# Editing a minibinder against a HIRAN domain-containing protein

The target is a HIRAN domain-containing protein, or possibly one domain of it: MSQMRTYIVGSVHHKGAREAIADLRTDEVLTLRREPHNQYDRNAVAVYDACGQMLGYIPRQDAPAVAKVLDLKLPAVAKCRAKGTTSVEINWETKQYEQQP

The starting design is a 94-residue minibinder: MRLRDLSREERYEALSEYGSEIDVIARYVGDPEGAEEVFRALDRFLREGRSREALRFMRRYLRRLIREARRRGIPESLIRAYEEMLERLERLAQ

Co-folded model of the target and the binder:
Amino acid sequence: MSQMRTYIVGSVHHKGAREAIADLRTDEVLTLRREPHNQYDRNAVAVYDACGQMLGYIPRQDAPAVAKVLDLKLPAVAKCRAKGTTSVEINWETKQYEQQP
Amino acid sequence: MRLRDLSREERYEALSEYGSEIDVIARYVGDPEGAEEVFRALDRFLREGRSREALRFMRRYLRRLIREARRRGIPESLIRAYEEMLERLERLAQ
Repeated sequence: MSQMRTYIVGSVHHKGAREAIADLRTDEVLTLRREPHNQYDRNAVAVYDACGQMLGYIPRQDAPAVAKVLDLKLPAVAKCRAKGTTSVEINWETKQYEQQP
Repeated sequence: MRLRDLSREERYEALSEYGSEIDVIARYVGDPEGAEEVFRALDRFLREGRSREALRFMRRYLRRLIREARRRGIPESLIRAYEEMLERLERLAQ
């Protein structure tokens, strides 16, 4: 089991996102959605809350690792790390790919 | 909160988050090449522990982005949000 701590960026560009982030609870599950055709980042990963509200994106420096997990269809869970914040924790399985001497 | 009130790790985390937000703004405003240059410069400053230089660079670049956003007709509500971010960076620099 592998883990990354990251955050949500760009919420100002999505109506309702800042308000929805303020309402997040610690450990609330978030949905990650790939945008492989994003014109600015082919690794783009969008973040949504449980109601389907777009919250923003995973930062560009973290996006490649998260995109790889999603593209490989590895079981992954993203959740709010601290209520009312953009802080995100992502956990996933990596057994076959990271078994190296 | 000001830089002097933060630990080294807290400075790195906070400034990295602001840098990532500025990267998104730059792409939205239409300056992807500037975003790449800024991203690389900030990464270098932060890895070297040069927090005040990183902050000064971010503030200057964000001011330029706000001017460009106005010129390109970006909605005023977004420009106000960018200005609020700049104000937070100014306070951090005090």

The site is mostly loops. On the target, Tyr7 sits on a strand leading into Val9 and Gly10, followed by helical Val12 and His13. Another patch includes Tyr40, Arg60 and Gln61. The binder lays helix 1 across both patches, with helix 2 beside target Arg60 and helix 4 beside target His13.

All structures and binding effects here are computed estimates, untested by experiment. Each step edits the parent, meaning the best design so far.

## Step 1: Arginine 27 to phenylalanine, leucine 78 to tyrosine

Binder Arg27, on helix 1, touches target Tyr40 and Arg60 and hydrogen bonds to the Tyr40 backbone. Binder Leu78, on helix 4, meets target His13. The variant ranks far lower, with no reliable bound arrangement. Neither edit can be blamed individually.

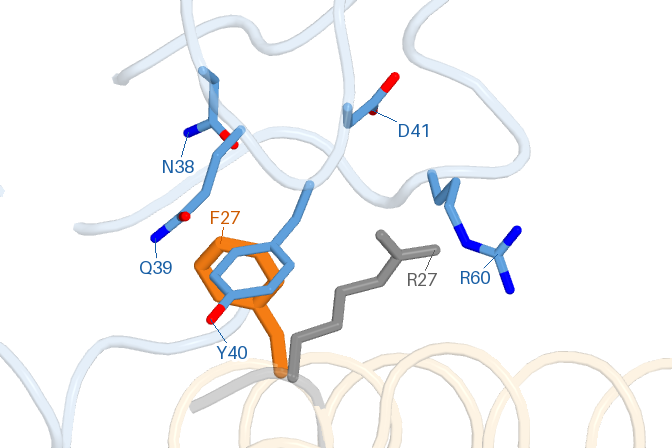
Arginine 27 (gray) to phenylalanine (orange), overlaid on the parent's pose near target Tyr40 and Arg60 (blue). Throughout, dashed lines are the polar contacts of just the one model drawn; only those that persist from model to model count as bonds in the text.

## Step 2: Glutamate 21 to isoleucine

On binder helix 1, Glu21 rests against target Val9 and hydrogen bonds to the Gly10 backbone. With isoleucine, the design is far less likely to bind, by the model. No convincing complex emerges, plausibly because a hydrocarbon side chain cannot make that bond.

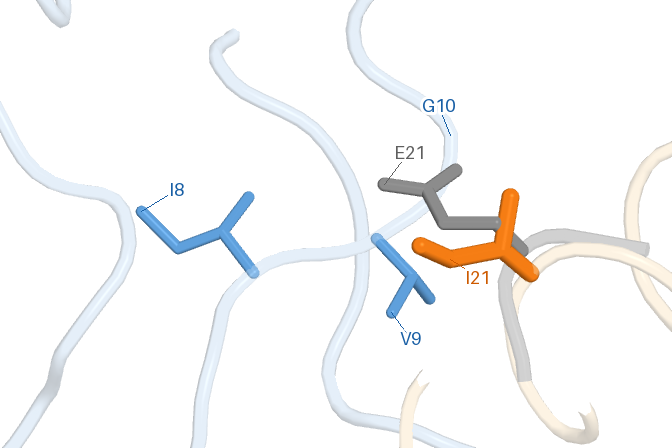
Glutamate 21 to isoleucine, beside target Val9 and Gly10.

## Step 3: Arginine 27 to leucine

Binder Arg27 contacts target Tyr40 but brings a positive charge close to target Arg60. Leucine ranks about the same, so the parent stays. It still packs against Tyr40, and relief from repulsion may offset the lost hydrogen bond.

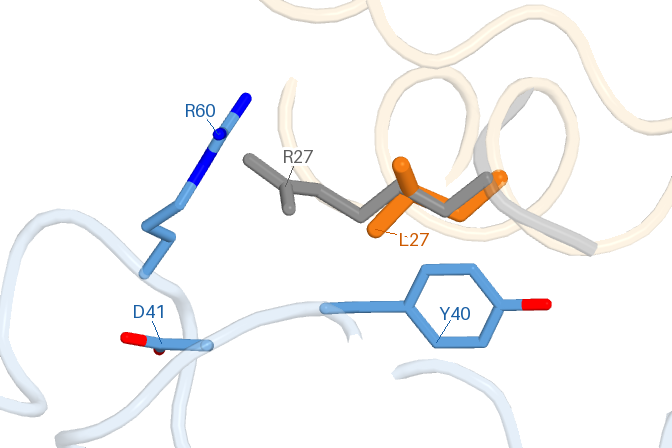
Arginine 27 to leucine, near target Tyr40 and Arg60.

## Step 4: Serine 20 to glutamate, glutamate 21 to lysine

Binder Ser20 hydrogen bonds to target Tyr7 and Gln61, while its neighbor Glu21 holds the target's Gly10 backbone. The pair is expected to reduce affinity sharply, and the binder's placement becomes uncertain. Losing Glu21 could be enough, though crowding at position 20 may contribute.

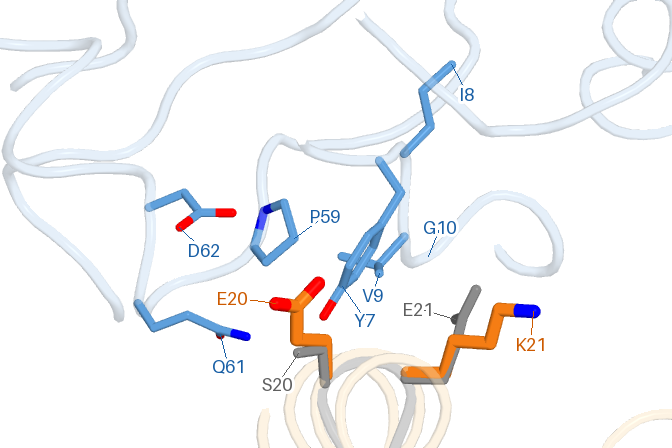
Serine 20 to glutamate and glutamate 21 to lysine, overlaid on the parent's pose near target Tyr7, Gly10 and Gln61.

## Step 5: Leucine 78 to phenylalanine

Binder Leu78 leans on target His13. Phenylalanine leaves predicted affinity essentially unchanged and is not kept. The ring meets the same histidine, apparently serving about as well as leucine.

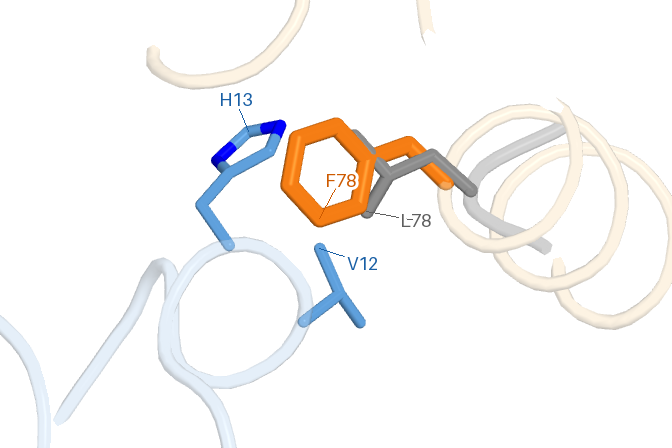
Leucine 78 to phenylalanine, beside target Val12 and His13.

## Step 6: Tyrosine 28 to phenylalanine

Binder Tyr28 also touches target His13, from helix 1. Removing its hydroxyl leaves the ranking about level, and the parent stays. The ring contact survives, although binder Arg27 loses its hydrogen bond to target Tyr40. Neither that bond nor the hydroxyl seems essential.

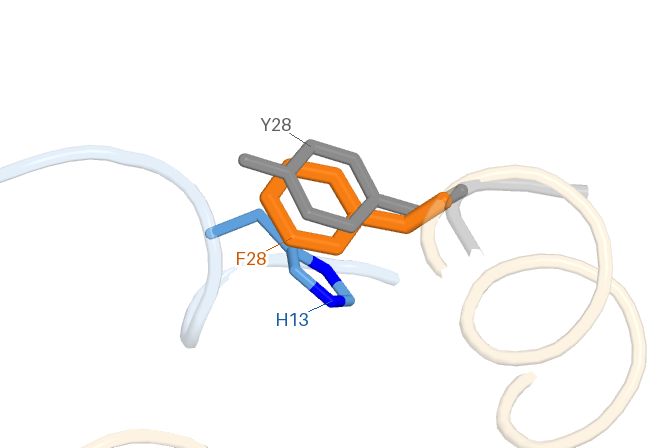
Tyrosine 28 to phenylalanine, next to target His13.

## Step 7: Phenylalanine 39 to tyrosine, leucine 46 to arginine

On binder helix 2, Phe39 lies against target Arg60 and Gln61, while Leu46 has no lasting target contact. This design ranks higher and becomes the parent.

Binder Tyr39 packs against target Gln61 and adds a hydrogen bond to it, whereas binder Arg46 finds no steady partner. The new bond is a plausible cause, but the edits are not tested separately.

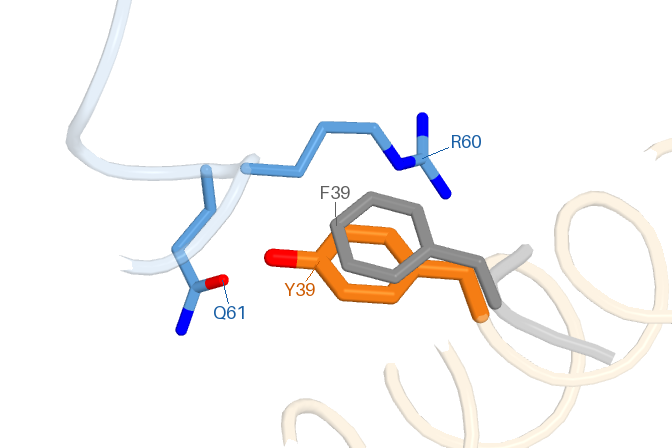
Phenylalanine 39 to tyrosine, beside target Arg60 and Gln61.

## Step 8: Serine 16 to threonine, serine 20 to lysine

On binder helix 1, Ser16 makes a backbone hydrogen bond with target Tyr7, and Ser20 contacts target Tyr7, Pro59 and Gln61. By the model, binding becomes much less likely, with no dependable placement. Lysine may be too long for serine's space, though threonine's branching could also strain the helix.

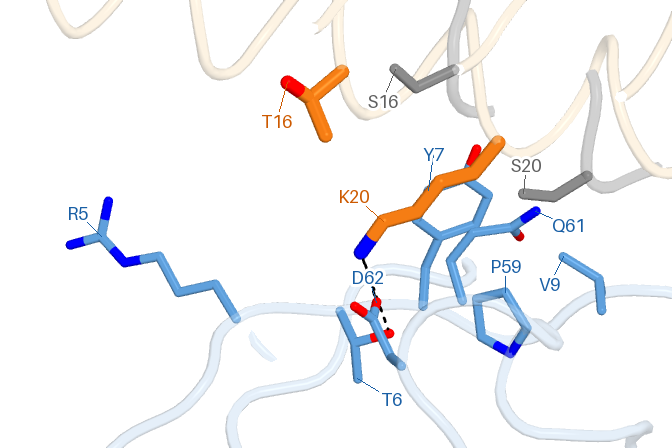
Serine 16 to threonine and serine 20 to lysine, near target Tyr7, Pro59 and Gln61.

## Step 9: Alanine 35 to threonine, glutamate 36 to lysine

On binder helix 2, Ala35 grazes target Arg60, and Glu36 forms a salt bridge with it. These edits are expected to reduce affinity. Neither new residue keeps steady contact with the target, and the likeliest cost is replacing an attractive charge pair with two positive charges.

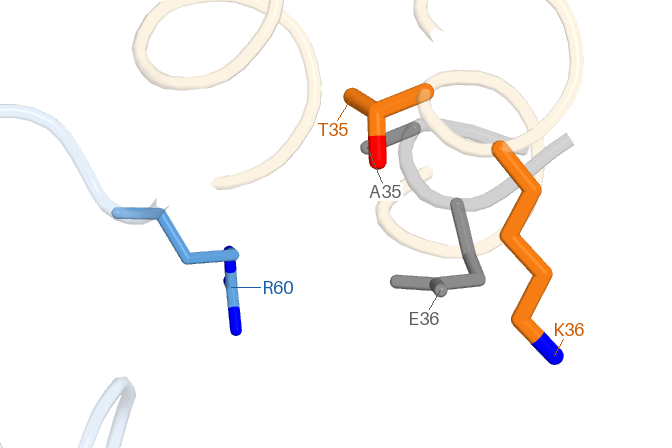
Alanine 35 to threonine and glutamate 36 to lysine, near target Arg60.

## Step 10: Arginine 27 to tyrosine, tyrosine 39 to asparagine

Binder Arg27 touches target Tyr40 and Arg60, and binder Tyr39 bonds to target Gln61. The result ranks alongside the parent, which stays. In the binder, Tyr27 preserves the packing without the charge, while the short Asn39 loses contact. A gain and a loss may be cancelling.

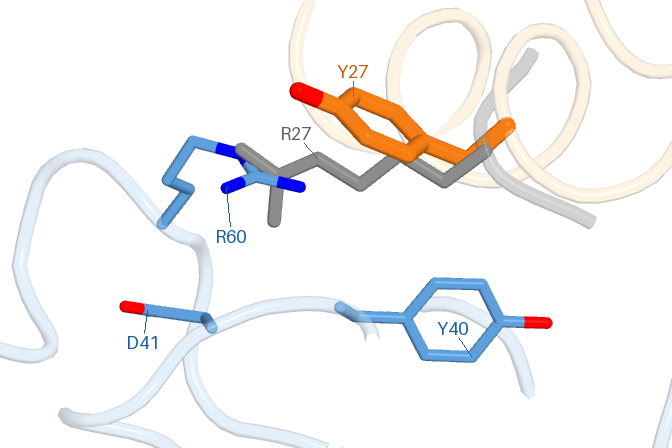
Arginine 27 to tyrosine, beside target Tyr40 and Arg60.

## Step 11: Glutamate 36 to arginine, tyrosine 82 to phenylalanine

Binder Glu36 pairs with target Arg60, while Tyr82, on binder helix 4, packs against and hydrogen bonds to target His13. The variant ranks much lower and lacks a trustworthy pose. Charge reversal, loss of the hydroxyl, or both could be responsible.

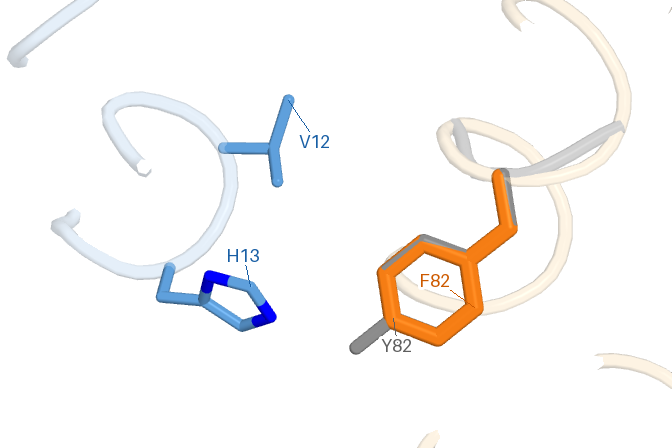
Tyrosine 82 to phenylalanine, overlaid on the parent's pose near target Val12 and His13.

## Step 12: Arginine 27 to leucine, leucine 78 to tryptophan

Binder Arg27 still lies against target Tyr40 and Arg60, and binder Leu78 touches target Val12 and His13. Together the edits are expected to enhance affinity, and both are carried forward.

Leucine keeps both packing partners while removing a positive charge beside target Arg60. Tryptophan offers target His13 a broad ring. Since leucine alone is neutral in step 3, the gain may depend on tryptophan or on the edits inherited from step 7.

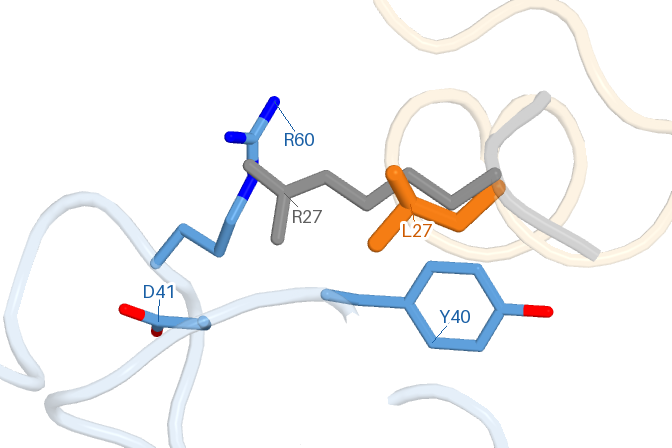
Arginine 27 to leucine, with target Tyr40, Asp41 and Arg60.

## Step 13: Glutamate 21 to leucine, aspartate 23 to tryptophan

On binder helix 1, Glu21 bonds to the target's Gly10 backbone, and Asp23 forms a salt bridge with target Arg60. The model finds this variant far less likely to bind and cannot place it reliably. Neither hydrophobic replacement can reproduce those polar interactions, which probably explains the drop.

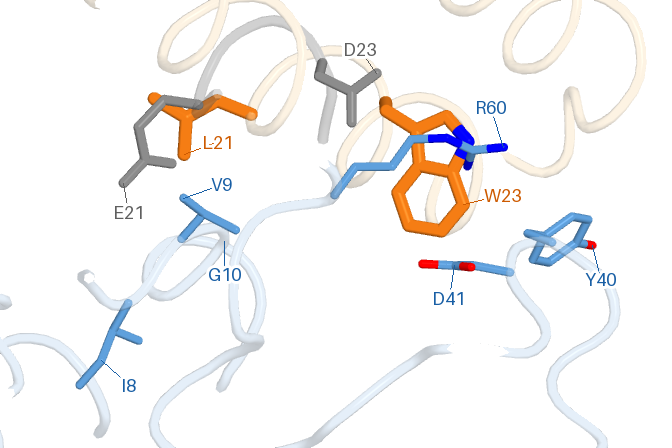
Glutamate 21 to leucine and aspartate 23 to tryptophan, near target Gly10 and Arg60.

## Step 14: Leucine 27 to arginine

Binder Leu27 packs against target Tyr40 and Arg60. Restoring arginine ranks lower, so leucine does matter in this parent.

Arginine gains a backbone hydrogen bond with target Tyr40 and a salt bridge with target Asp41. Elsewhere, binder Glu17 loses its bond to target Thr86, and binder Ser20 trades contact with target Pro59 for a bond to target Tyr7. A small shift of helix 1 may outweigh the local gains.

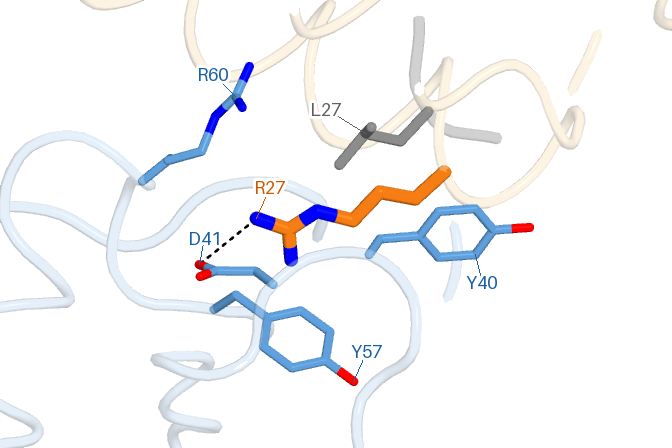
Leucine 27 to arginine, among target Tyr40, Asp41 and Arg60.

## Step 15: Glutamate 17 to glutamine, glutamate 21 to aspartate

Binder Glu17 rests on target Tyr7 and hydrogen bonds to target Thr86. One turn along, Glu21 engages target Val9 and Gly10. Although conservative, the pair is expected to reduce affinity greatly, and no clear binding mode appears. Either edit might disturb a hydrogen bond.

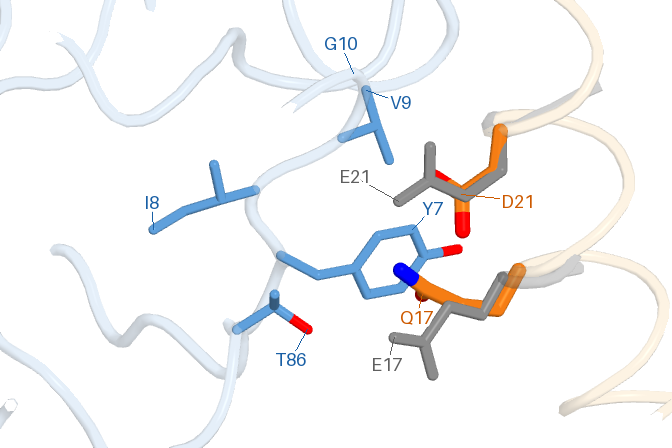
Glutamate 17 to glutamine and glutamate 21 to aspartate, overlaid on the parent's pose near target Tyr7, Gly10 and Thr86.

## Step 16: Glutamate 21 to aspartate

This time only binder Glu21, the partner of target Val9 and Gly10, changes. The design again ranks far lower, without a credible pose, so this edit alone could account for step 15. Aspartate keeps the charge but is one carbon shorter, suggesting that reaching the target backbone is crucial.

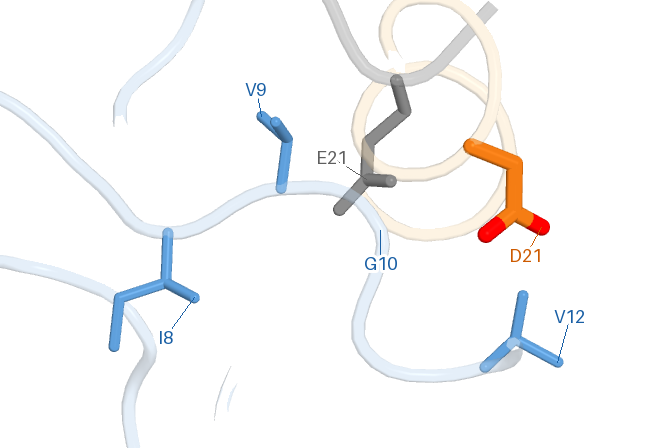
Glutamate 21 to aspartate, beside target Val9 and Gly10.

## Step 17: Aspartate 23 to glutamate

Binder Asp23 forms a salt bridge with target Arg60. Lengthening it makes the design more likely to bind, by the model, and gives a new parent.

Binder Glu23 keeps the bridge and also packs against Arg60. Binder Tyr39 now touches that arginine too, and binder Arg46 reaches target Gln61. The extra carbon may let this whole patch fit more closely.

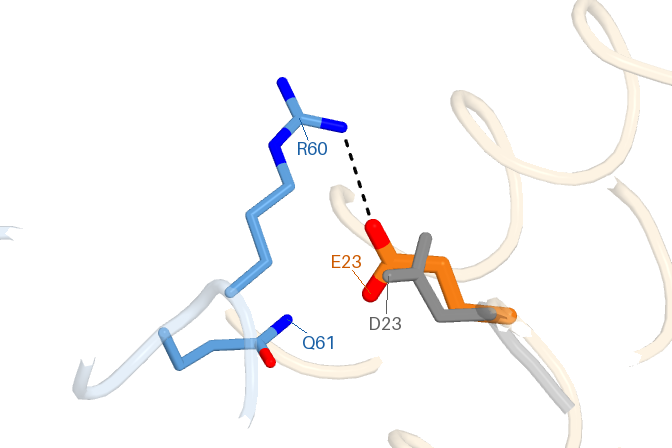
Aspartate 23 to glutamate, beside target Arg60 and Gln61.

## Step 18: Aspartate 43 to serine

Asp43, on binder helix 2, has no persistent target contact. The edit is expected to leave affinity about the same and is not adopted. Serine finds no partner either, which probably explains the indifference.

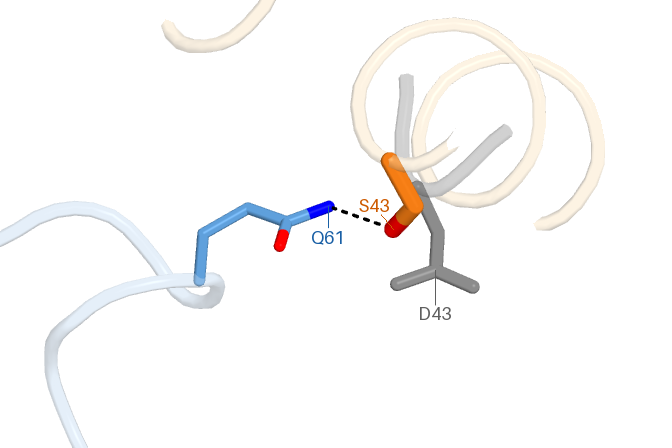
Aspartate 43 to serine, with target Gln61.

## The final design

The best design comes from step 17: MRLRDLSREERYEALSEYGSEIEVIALYVGDPEGAEEVYRALDRFRREGRSREALRFMRRYLRRLIREARRRGIPESWIRAYEEMLERLERLAQ

It ranks far higher than the start and has a confidently predicted interface. It carries aspartate 23 to glutamate, arginine 27 to leucine, phenylalanine 39 to tyrosine, leucine 46 to arginine and leucine 78 to tryptophan.

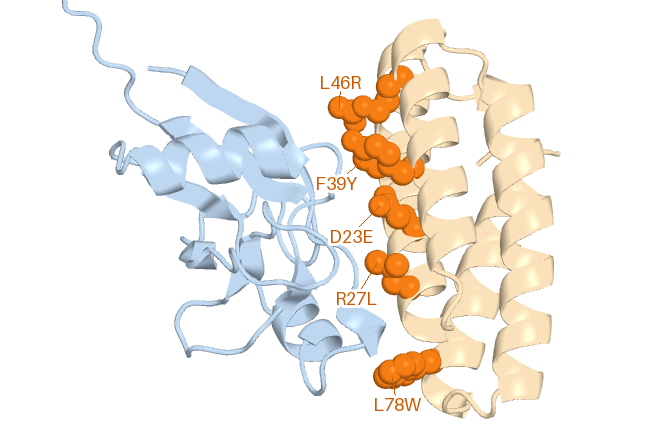
The final complex, with the target pale blue, the binder pale orange and the changed side chains as orange spheres.

## What this target wants

Above all, the predictions favor glutamate at binder position 21, reaching the target's Gly10 backbone. They also favor acids around target Arg60, with glutamate at binder positions 23 and 36, and uncharged leucine at 27 against target Tyr40.

Around target His13, the favored design places binder rings at 28, 78 and 82, and phenylalanine is tolerated at 28. Binder Val24 and Ala81 cover target Val9 and Val12 with compact hydrophobic side chains. Binder Tyr39 and Arg46 meet target Gln61, and the arginine also bridges to target Asp62, though their separate contributions are unknown.

The predictions argue against shortening binder Glu21 or making it hydrophobic. Paired edits also suggest avoiding long charged residues at 20 and positive charge at 36. Even between the two acids, the preferred length is specific: the model favors glutamate over aspartate at both 21 and 23.